# Editing a nanobody against a HicB-like antitoxin domain protein

Target sequence: MGGVMVKVKGLKLTVVLREEEEGGYSAQCLELPGCISEGETREETLANIREAIEGYLEAFPEELDQLMRKKELVGDNCLRSYHPFLGVKSLRL

Starting nanobody: QVQLVESGGGLVQAGGSLRLSCAASGFTSPPNIIYWYRQAPGKEREWVAAIITAIDKKEYADSVKGRFTISRDNAKNTVYLQMNSLKPEDTAVYYCYVFLRKKYWGQGTQVTVSA

Computed backbone of the complex, before any changes:
């Protein structure tokens, strides 16, 4: 099954949640490379990824513009679209 | 303990340069996105620059484009802000910021640019 849909700034975005072995959850927004969050519960993690997405789009406004243009041209069906998370880069250094 | 530690601030004359560092430690994995913010006396904290470390994508506030450069050293888990052609209006406390489980702010480093 694919990701969970979240809405931010009028966009429908795909979030993949993972339960971590050490407890808690991580989330990745598939449309925004590098946009991740963590939390103790699924609900907290989803709230955190929403806030992370907002910060991401404020800092990278061209990404917002591209997503808004794509939404208008193609439509957004993020509940049907899922991609394997390429991995949180687990670089424990 | 998760820590963000800024350094490299100081007093410099207009037209000068400073290099700020943000050392991140205690994260289970390196942060994917690191932001720089600044706060001048009596003003709200404002965004300055950001880097998406995995894809080396960088963005800057219009007020600093062409003068500031953000970069990273993943081997040391450190992000830099090279500030050139400094102006008095760049005077502020500079903070690095990460949002994952919660909002992580460094202590800040003071940058003062004299006329």
């Amino acid at each position: 099954m694919g990701g969970v849909m979240v809405k931010v700034k009028g966009l429908k975005l795909t979030v993949v949640l993972r339960e971590e072995e050490e407890g808690g959850y991580s989330a990745q927004c598939l449309e925004l490379p590098g946009c991740i969050s963590e939390g103790e519960t699924r609900e907290e993690t989803l709230a955190n990824i929403r806030e992370a997405i907002e910060g991401y789009l404020e800092a990278f406004p061209e990404e917002l513009d591209q997503l808004m243009r794509k939404k208008e041209l193609v439509g957004d069906n993020c509940l049907r679209s899922y991609h394997p998370f390429l991995g949180v880069k687990s670089l424990r250094l | 303990q998760v820590q963000l530690v800024e350094s490299g601030g100081g007093l410099v004359q207009a037209g000068g340069s400073l290099r700020l560092s943000c050392a991140a430690s205690g994260f289970t994995s390196p942060p994917n996105i690191i932001y720089w913010y600044r706060q001048a006396p009596g003003k709200e904290r404002e965004w300055v620059a950001a880097i998406i470390t995995a894809i080396d994508k960088k963005e800057y506030a219009d007020s600093v484009k062409g003068r500031f450069t953000i970069s990273r050293d993943n081997a040391k888990n450190t992000v830099y802000l090279q500030m050139n052609s400094l102006k008095p209006e760049d005077t502020a406390v500079y903070y690095c910021y990460v949002f994952l489980r919660k909002k992580y702010w460094g202590q800040g480093t003071q940058v003062t640019v004299s006329a």

The target is a HicB-like antitoxin domain-containing protein from unclassified Candidatus Bathyarchaeota, and the sequence may cover only one domain. The binder is a 115-residue VHH, numbered sequentially rather than by an antibody scheme. All structures and binding effects here are computed, with nothing measured by experiment.

The site combines helices, loops and a strand, and mixes hydrophobic side chains with glutamates. In the starting model, the binder's CDR1 lies against target Gly34, Ile36 and Tyr56. CDR2 covers target Tyr56, Ala59, Phe60 and Glu63. CDR3 spans the target's Ile36 to Glu40 stretch and its helical residues Asn48, Glu51 and Ala52. This nanobody is the first working design.

## Variant 1: I33H and R101Q

With I33H and R101Q, the nanobody is predicted to bind far worse. In the working design, binder Ile33 rests against target Gly34 and Tyr56, and binder Arg101 forms a salt bridge with target Glu40. Histidine makes a hydrophobic contact more polar, and glutamine removes the charge. Either could be responsible, but the variant cannot be placed reliably on the target. Neither edit is kept.

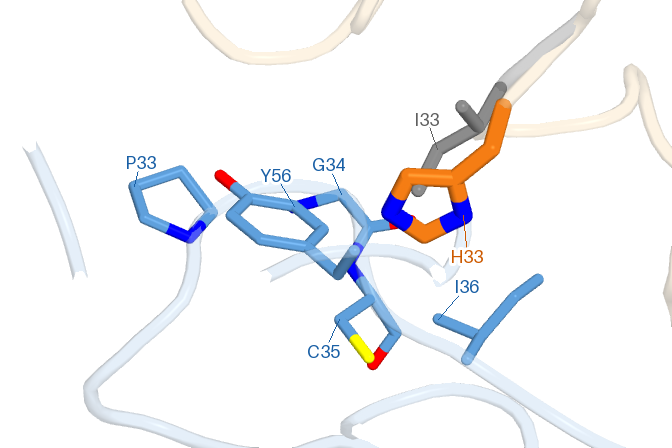
I33H laid onto the earlier pose, with the old side chain gray, the new one orange, and target residues including Gly34, Ile36 and Tyr56 blue. The close-ups each come from a single predicted structure, whose polar contacts are dashed; the text counts only contacts that most of the models share.

## Variant 2: I52V

I52V is computed to be favorable and enters the working design. This CDR2 position contacts target Tyr56 and Phe60 both before and after the edit. Valine keeps the branched, hydrophobic character with one carbon fewer, so it may fit more easily against the aromatic rings, though the unchanged partners do not establish why.

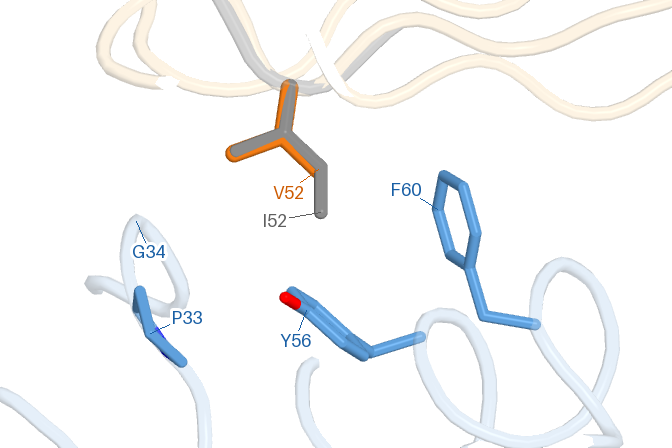
I52V beside target Pro33, Gly34, Tyr56 and Phe60.

## Variant 3: I55V and K103L

The modelled interaction gets much weaker with I55V and K103L, and both are dropped. Binder Ile55 in CDR2 normally meets target Pro33, while binder Lys103 in CDR3 pairs with target Glu51. Leucine cannot make that salt bridge, and valine has less reach toward the proline. No dependable bound arrangement emerges to show which matters more.

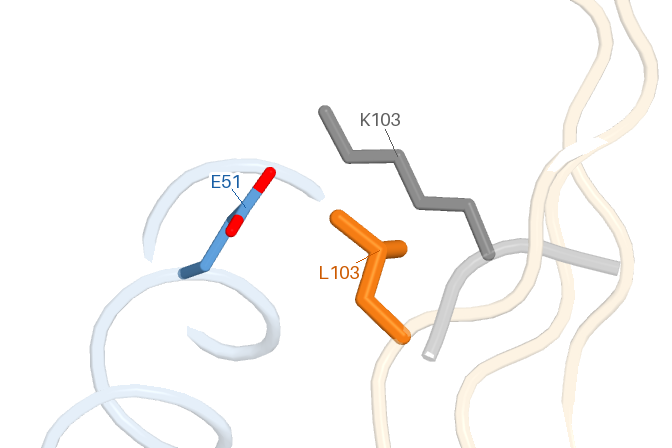
K103L beside target Glu51.

## Variant 4: N32Q and K57L

N32Q with K57L is favored by the calculation, and both carry forward. Binder Leu57 gives up the lysine's salt bridge to target Glu63 but still lies against that residue and Phe60. In CDR1, Gln32 contacts target Gly34, whereas the asparagine also reached Ile36. A nonpolar neighbor may suit target Phe60 well enough to offset the lost charge pair, but the gain cannot be assigned to either edit.

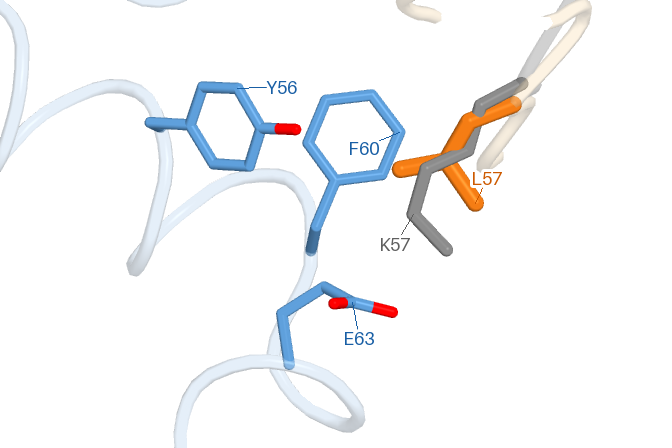
K57L with target Tyr56, Phe60 and Glu63.

## Variant 5: I51M and V52M

I51M and V52M make the nanobody far less likely to bind, by the model. Binder Ile51 only grazes target Phe60, whereas binder Val52 sits directly against target Tyr56 and Phe60. Long methionines could crowd this patch or disturb CDR2, although the variant's placement is too uncertain to tell. Both edits are discarded.

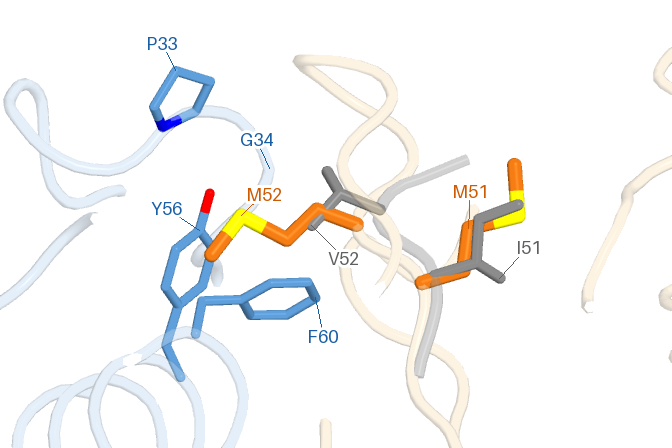
V52M and I51M laid onto the earlier pose, near target Tyr56 and Phe60.

## Variant 6: L57M and L100M

The pair L57M and L100M is strongly disfavored by the calculation, so both leucines stay. Binder Met57 retains target Phe60 and Glu63 and adds Tyr56. Binder Met100 still touches target Ile36 and Glu38, but the backbone-to-backbone hydrogen bond with Glu38 disappears, as does binder Arg101's packing against that residue. A loosened CDR3 is a plausible cause, and the added CDR2 contact does not rescue the variant.

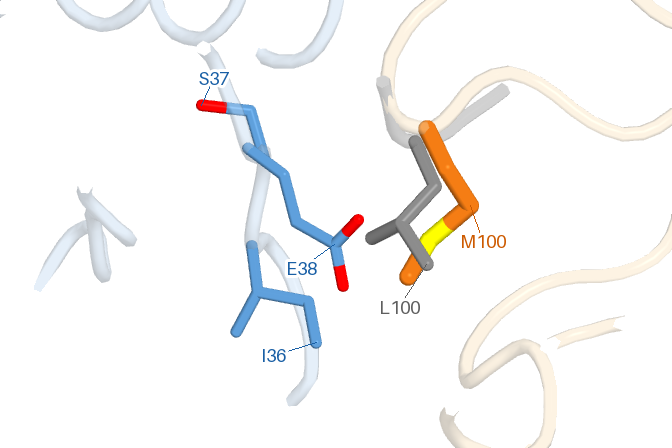
L100M along target Ile36, Ser37 and Glu38.

## Variant 7: V52E and L57F

Combining V52E and L57F is computed to be highly unfavorable, and neither is adopted. Binder Val52 and Leu57 both supply nonpolar contact to target Phe60. Glutamate would bring a charge against the aromatic patch, where shedding water is costly, and phenylalanine would add rigid bulk nearby. These remain inferences, since the model finds no convincing complex.

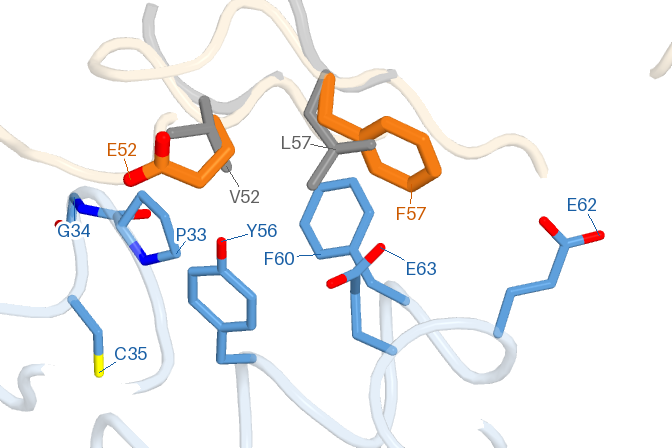
L57F and V52E laid onto the earlier pose, near target Tyr56, Phe60, Glu62 and Glu63.

## Variant 8: I55L and K103Y

The variant carrying I55L and K103Y is predicted to bind much worse and is set aside. It has no trustworthy position on the target. Leucine reshapes the side chain that meets target Pro33, and tyrosine removes the charge facing target Glu51. Loss of that salt bridge would explain both this result and variant 3, but both also alter binder Ile55.

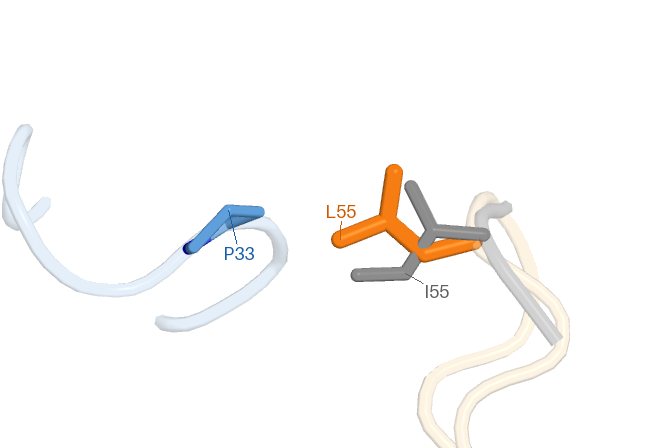
I55L laid onto the earlier pose, next to target Pro33.

## Variant 9: L100Y

L100Y alone makes the modelled interaction far weaker. Binder Leu100 fits against target Ile36 and Glu38 while its backbone hydrogen-bonds to that of Glu38. A tyrosine ring may be the wrong shape to let the backbones approach, though no reliable complex is available to check this. The working design keeps leucine.

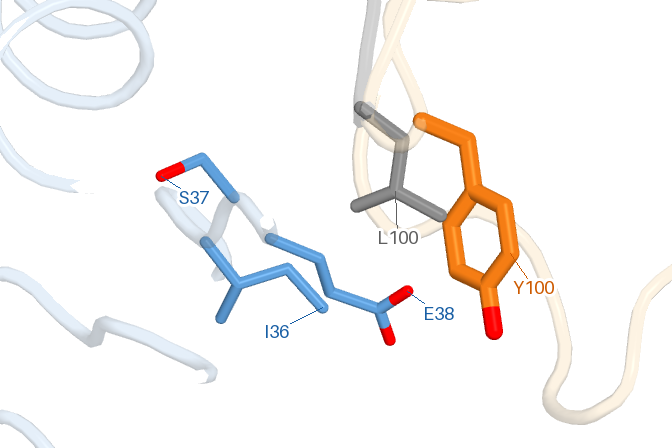
L100Y beside target Ile36, Ser37 and Glu38.

## Variant 10: A50M

By the model, A50M leaves the nanobody much less likely to bind. The methyl group of binder Ala50 in CDR2 touches target Phe60, and with methionine the binding geometry becomes uncertain. There is probably little spare room at this spot, so a longer side chain would hold the surfaces apart. Alanine stays.

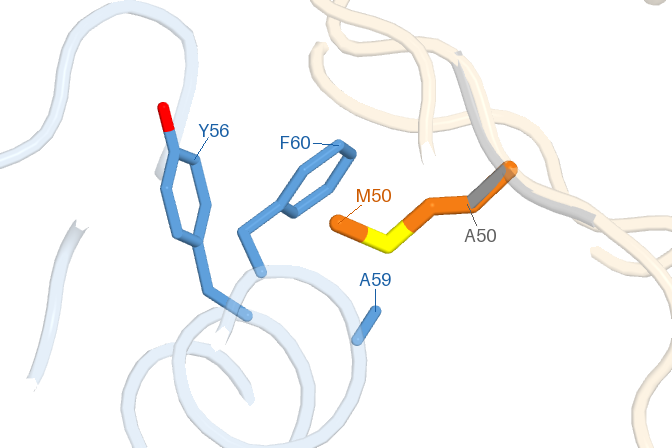
A50M laid onto the earlier pose, with target Tyr56, Ala59 and Phe60.

## Variant 11: L57I and L100Y

The calculation heavily disfavors L57I with L100Y, and the working design is unchanged. The original leucines contact target Phe60 and Glu63, and target Ile36 and Glu38, respectively; the variant's contacts cannot be read with confidence. Because L100Y is already very damaging alone, this result says little about isoleucine at binder position 57.

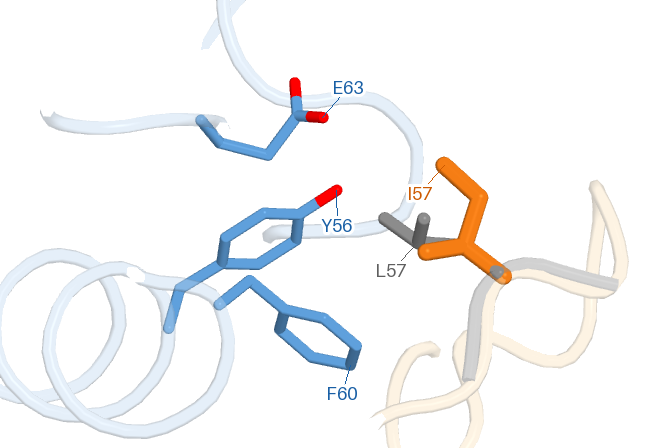
L57I laid onto the earlier pose, with target Tyr56, Phe60 and Glu63.

## Variant 12: T28R and K102R

With T28R and K102R the modelled interaction gets stronger, and both join the working design. Binder Thr28 in CDR1 has no consistent partner, while Arg28 brushes target Glu22 and Gly23. Binder position 102 makes no lasting contact with either side chain, but neighboring Arg101 gains packing against target Glu40. A long, positive side chain near an acidic surface may help, although the edits are not separated.

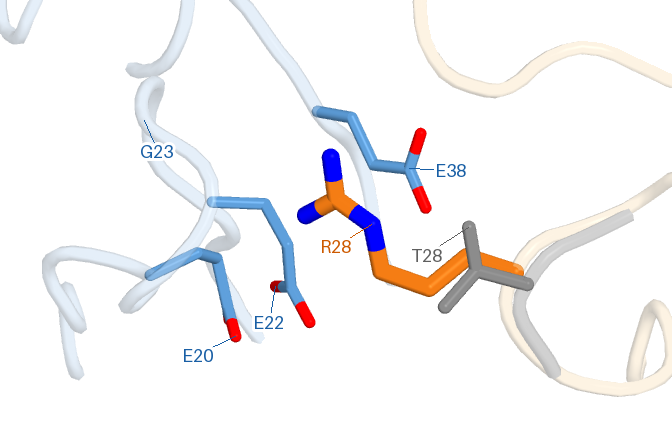
T28R, with the old binder laid onto the new pose, near target Glu20, Glu22, Gly23 and Glu38.

## Variant 13: R28K and L100T

R28K plus L100T is computed to be very unfavorable, and neither is retained. Binder Lys28 makes only glancing contacts with target Glu20, Glu22 and Glu38, replacing the arginine's similarly light ones. Binder Thr100 loses the leucine's contact with target Ile36 and the backbone bond to Glu38, merely skimming target Ser37, Glu38 and Asn48. That loss looks the likelier cause, given the other replacements of Leu100.

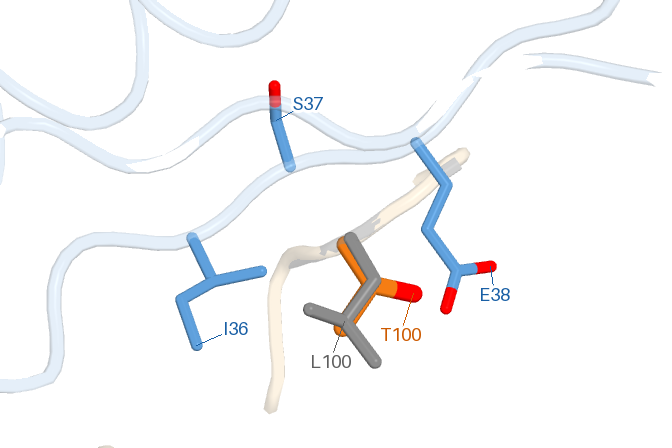
L100T with target Ile36, Ser37 and Glu38.

## Variant 14: S29H and A54V

After S29H and A54V, the nanobody is predicted to bind better, and it becomes the working design. Neither original residue has a steady partner. Binder His29 now lightly touches target Glu20 and Glu38, and binder Val54 just reaches target Pro33 and Gly34. Binder Arg28 gains a hydrogen bond to the backbone of target Gly23, while binder Arg101 loses its extra packing against target Glu40. Small additions at the rim may together explain the gain.

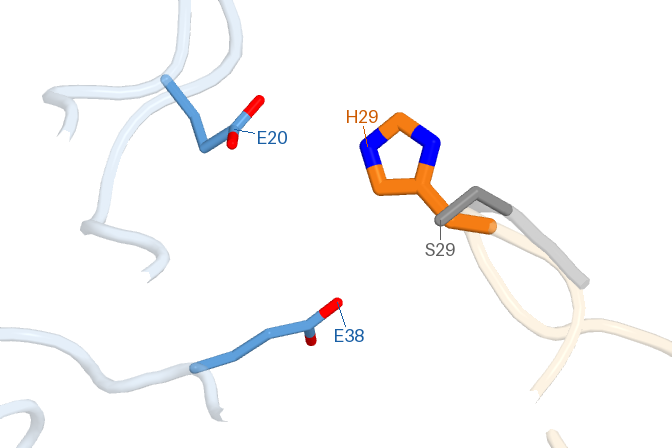
S29H near target Glu20 and Glu38.

## Variant 15: R28Q and R101Y

R28Q together with R101Y greatly weakens the modelled interaction, so both arginines remain. Binder Gln28 loses the hydrogen bond to target Gly23 and only grazes Glu38. Binder Tyr101 still meets target Glu38, but lacks the Gly39 contact, the Glu40 salt bridge and the backbone hydrogen bond to Asn48. Removing positive charge from both loops probably suits this acidic surface poorly.

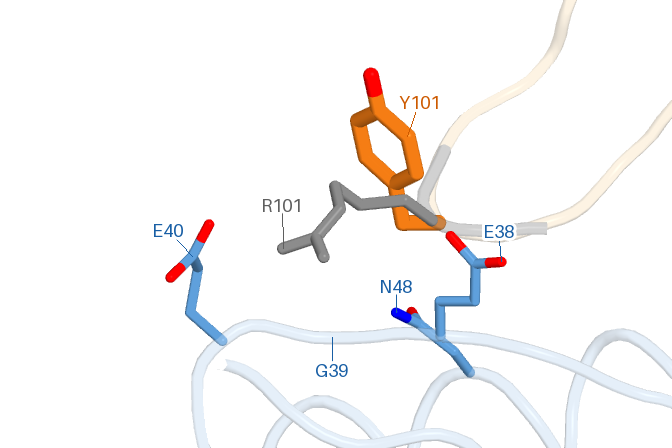
R101Y among target Glu38, Gly39, Glu40 and Asn48.

## Variant 16: R28H

The R28H variant is predicted to bind about as well as the working design. Binder His28 hydrogen-bonds to target Glu22 in place of the arginine's bond to the Gly23 backbone. One polar contact appears to substitute for another, suggesting some freedom at this position. The working design keeps Arg28.

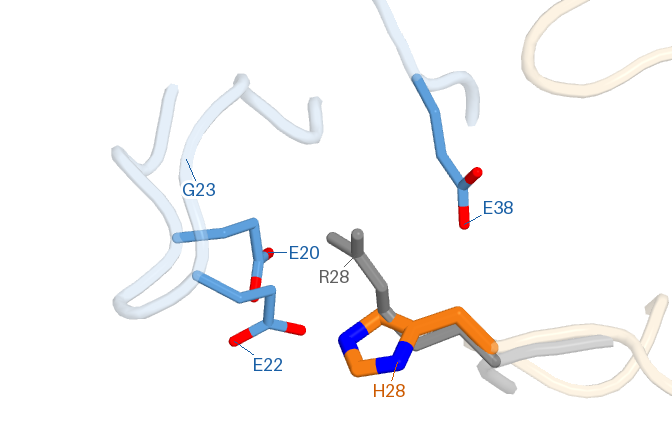
R28H near target Glu20, Glu22, Gly23 and Glu38.

## Variant 17: E59W

E59W is sharply disfavored by the calculation and is dropped. Binder Glu59 lies against target Ala59 and Phe60, whereas tryptophan contacts target Phe60 and Glu63, both of which binder Leu57 loses. Farther off, the backbone bond between binder Leu100 and target Glu38 also disappears. The large ring seems to displace its neighbor and shift the wider interface.

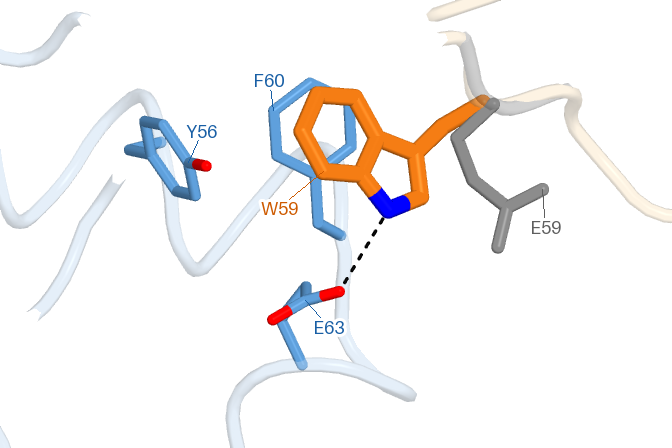
E59W, with the old binder laid onto the new pose, beside target Tyr56, Phe60 and Glu63.

## Variant 18: I55F and R101S

I55F and R101S make binding less likely, by the model, and neither is kept. Binder Phe55 preserves the contact with target Pro33. Binder Ser101 keeps the contact with target Glu38 and the backbone hydrogen bond to Asn48, but loses Gly39 and the Glu40 salt bridge. Binder Arg28 gains contact with target Glu20. The missing charge pair may explain the decline, and the surviving hydrogen bond may be why it is milder than in variant 15, though the accompanying edits differ.

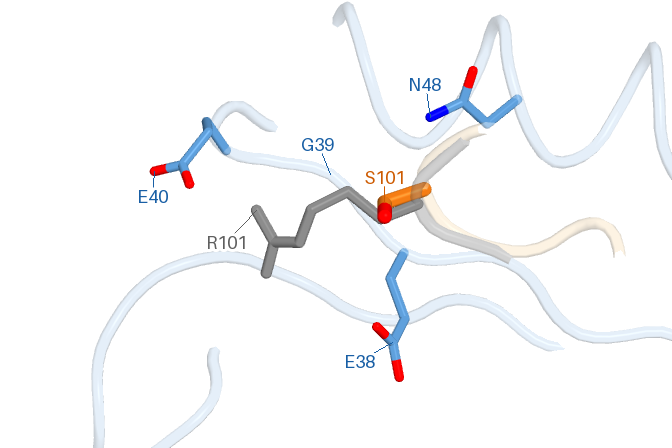
R101S among target Glu38, Gly39, Glu40 and Asn48.

## The resulting design

The best design overall is variant 14: QVQLVESGGGLVQAGGSLRLSCAASGFRHPPQIIYWYRQAPGKEREWVAAIVTVIDLKEYADSVKGRFTISRDNAKNTVYLQMNSLKPEDTAVYYCYVFLRRKYWGQGTQVTVSA

It carries T28R, S29H, N32Q, I52V, A54V, K57L and K102R. It is predicted to bind far better than the starting nanobody, and its interface is modelled with confidence. Of these edits, only I52V shows a benefit in isolation.

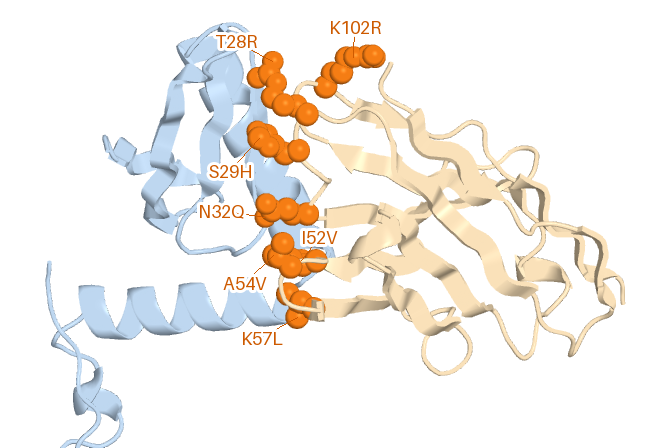
The whole final complex, with the target pale blue, the binder pale orange, and side chains that differ from the start as orange spheres.

## What this target wants from a binder

Around target Tyr56, Ala59 and Phe60, the predictions favor closely fitting, mostly nonpolar side chains: binder Ala50, Val52 and Leu57, supported by Ile33, Trp47 and Glu59. Binder Ile55 extends the hydrophobic contact to target Pro33.

In CDR3, they favor leucine at position 100, lying against target Ile36 with its backbone bonded to Glu38. Binder Phe99, never edited, covers target Asn48, Glu51 and Ala52. Positive side chains at binder 101 and 103 appear preferred opposite target Glu40 and Glu51, although each is replaced only alongside another edit. The salt bridge to target Glu63 seems dispensable.

At the rim, the calculations accept arginine or histidine as a hydrogen-bonding residue at binder position 28, and favor His29 and Val54 together. They argue against added bulk at binder positions 50 and 59 and against replacing Leu100. With less certainty, they also disfavor long or charged side chains at binder position 52 and the loss of either CDR3 salt bridge.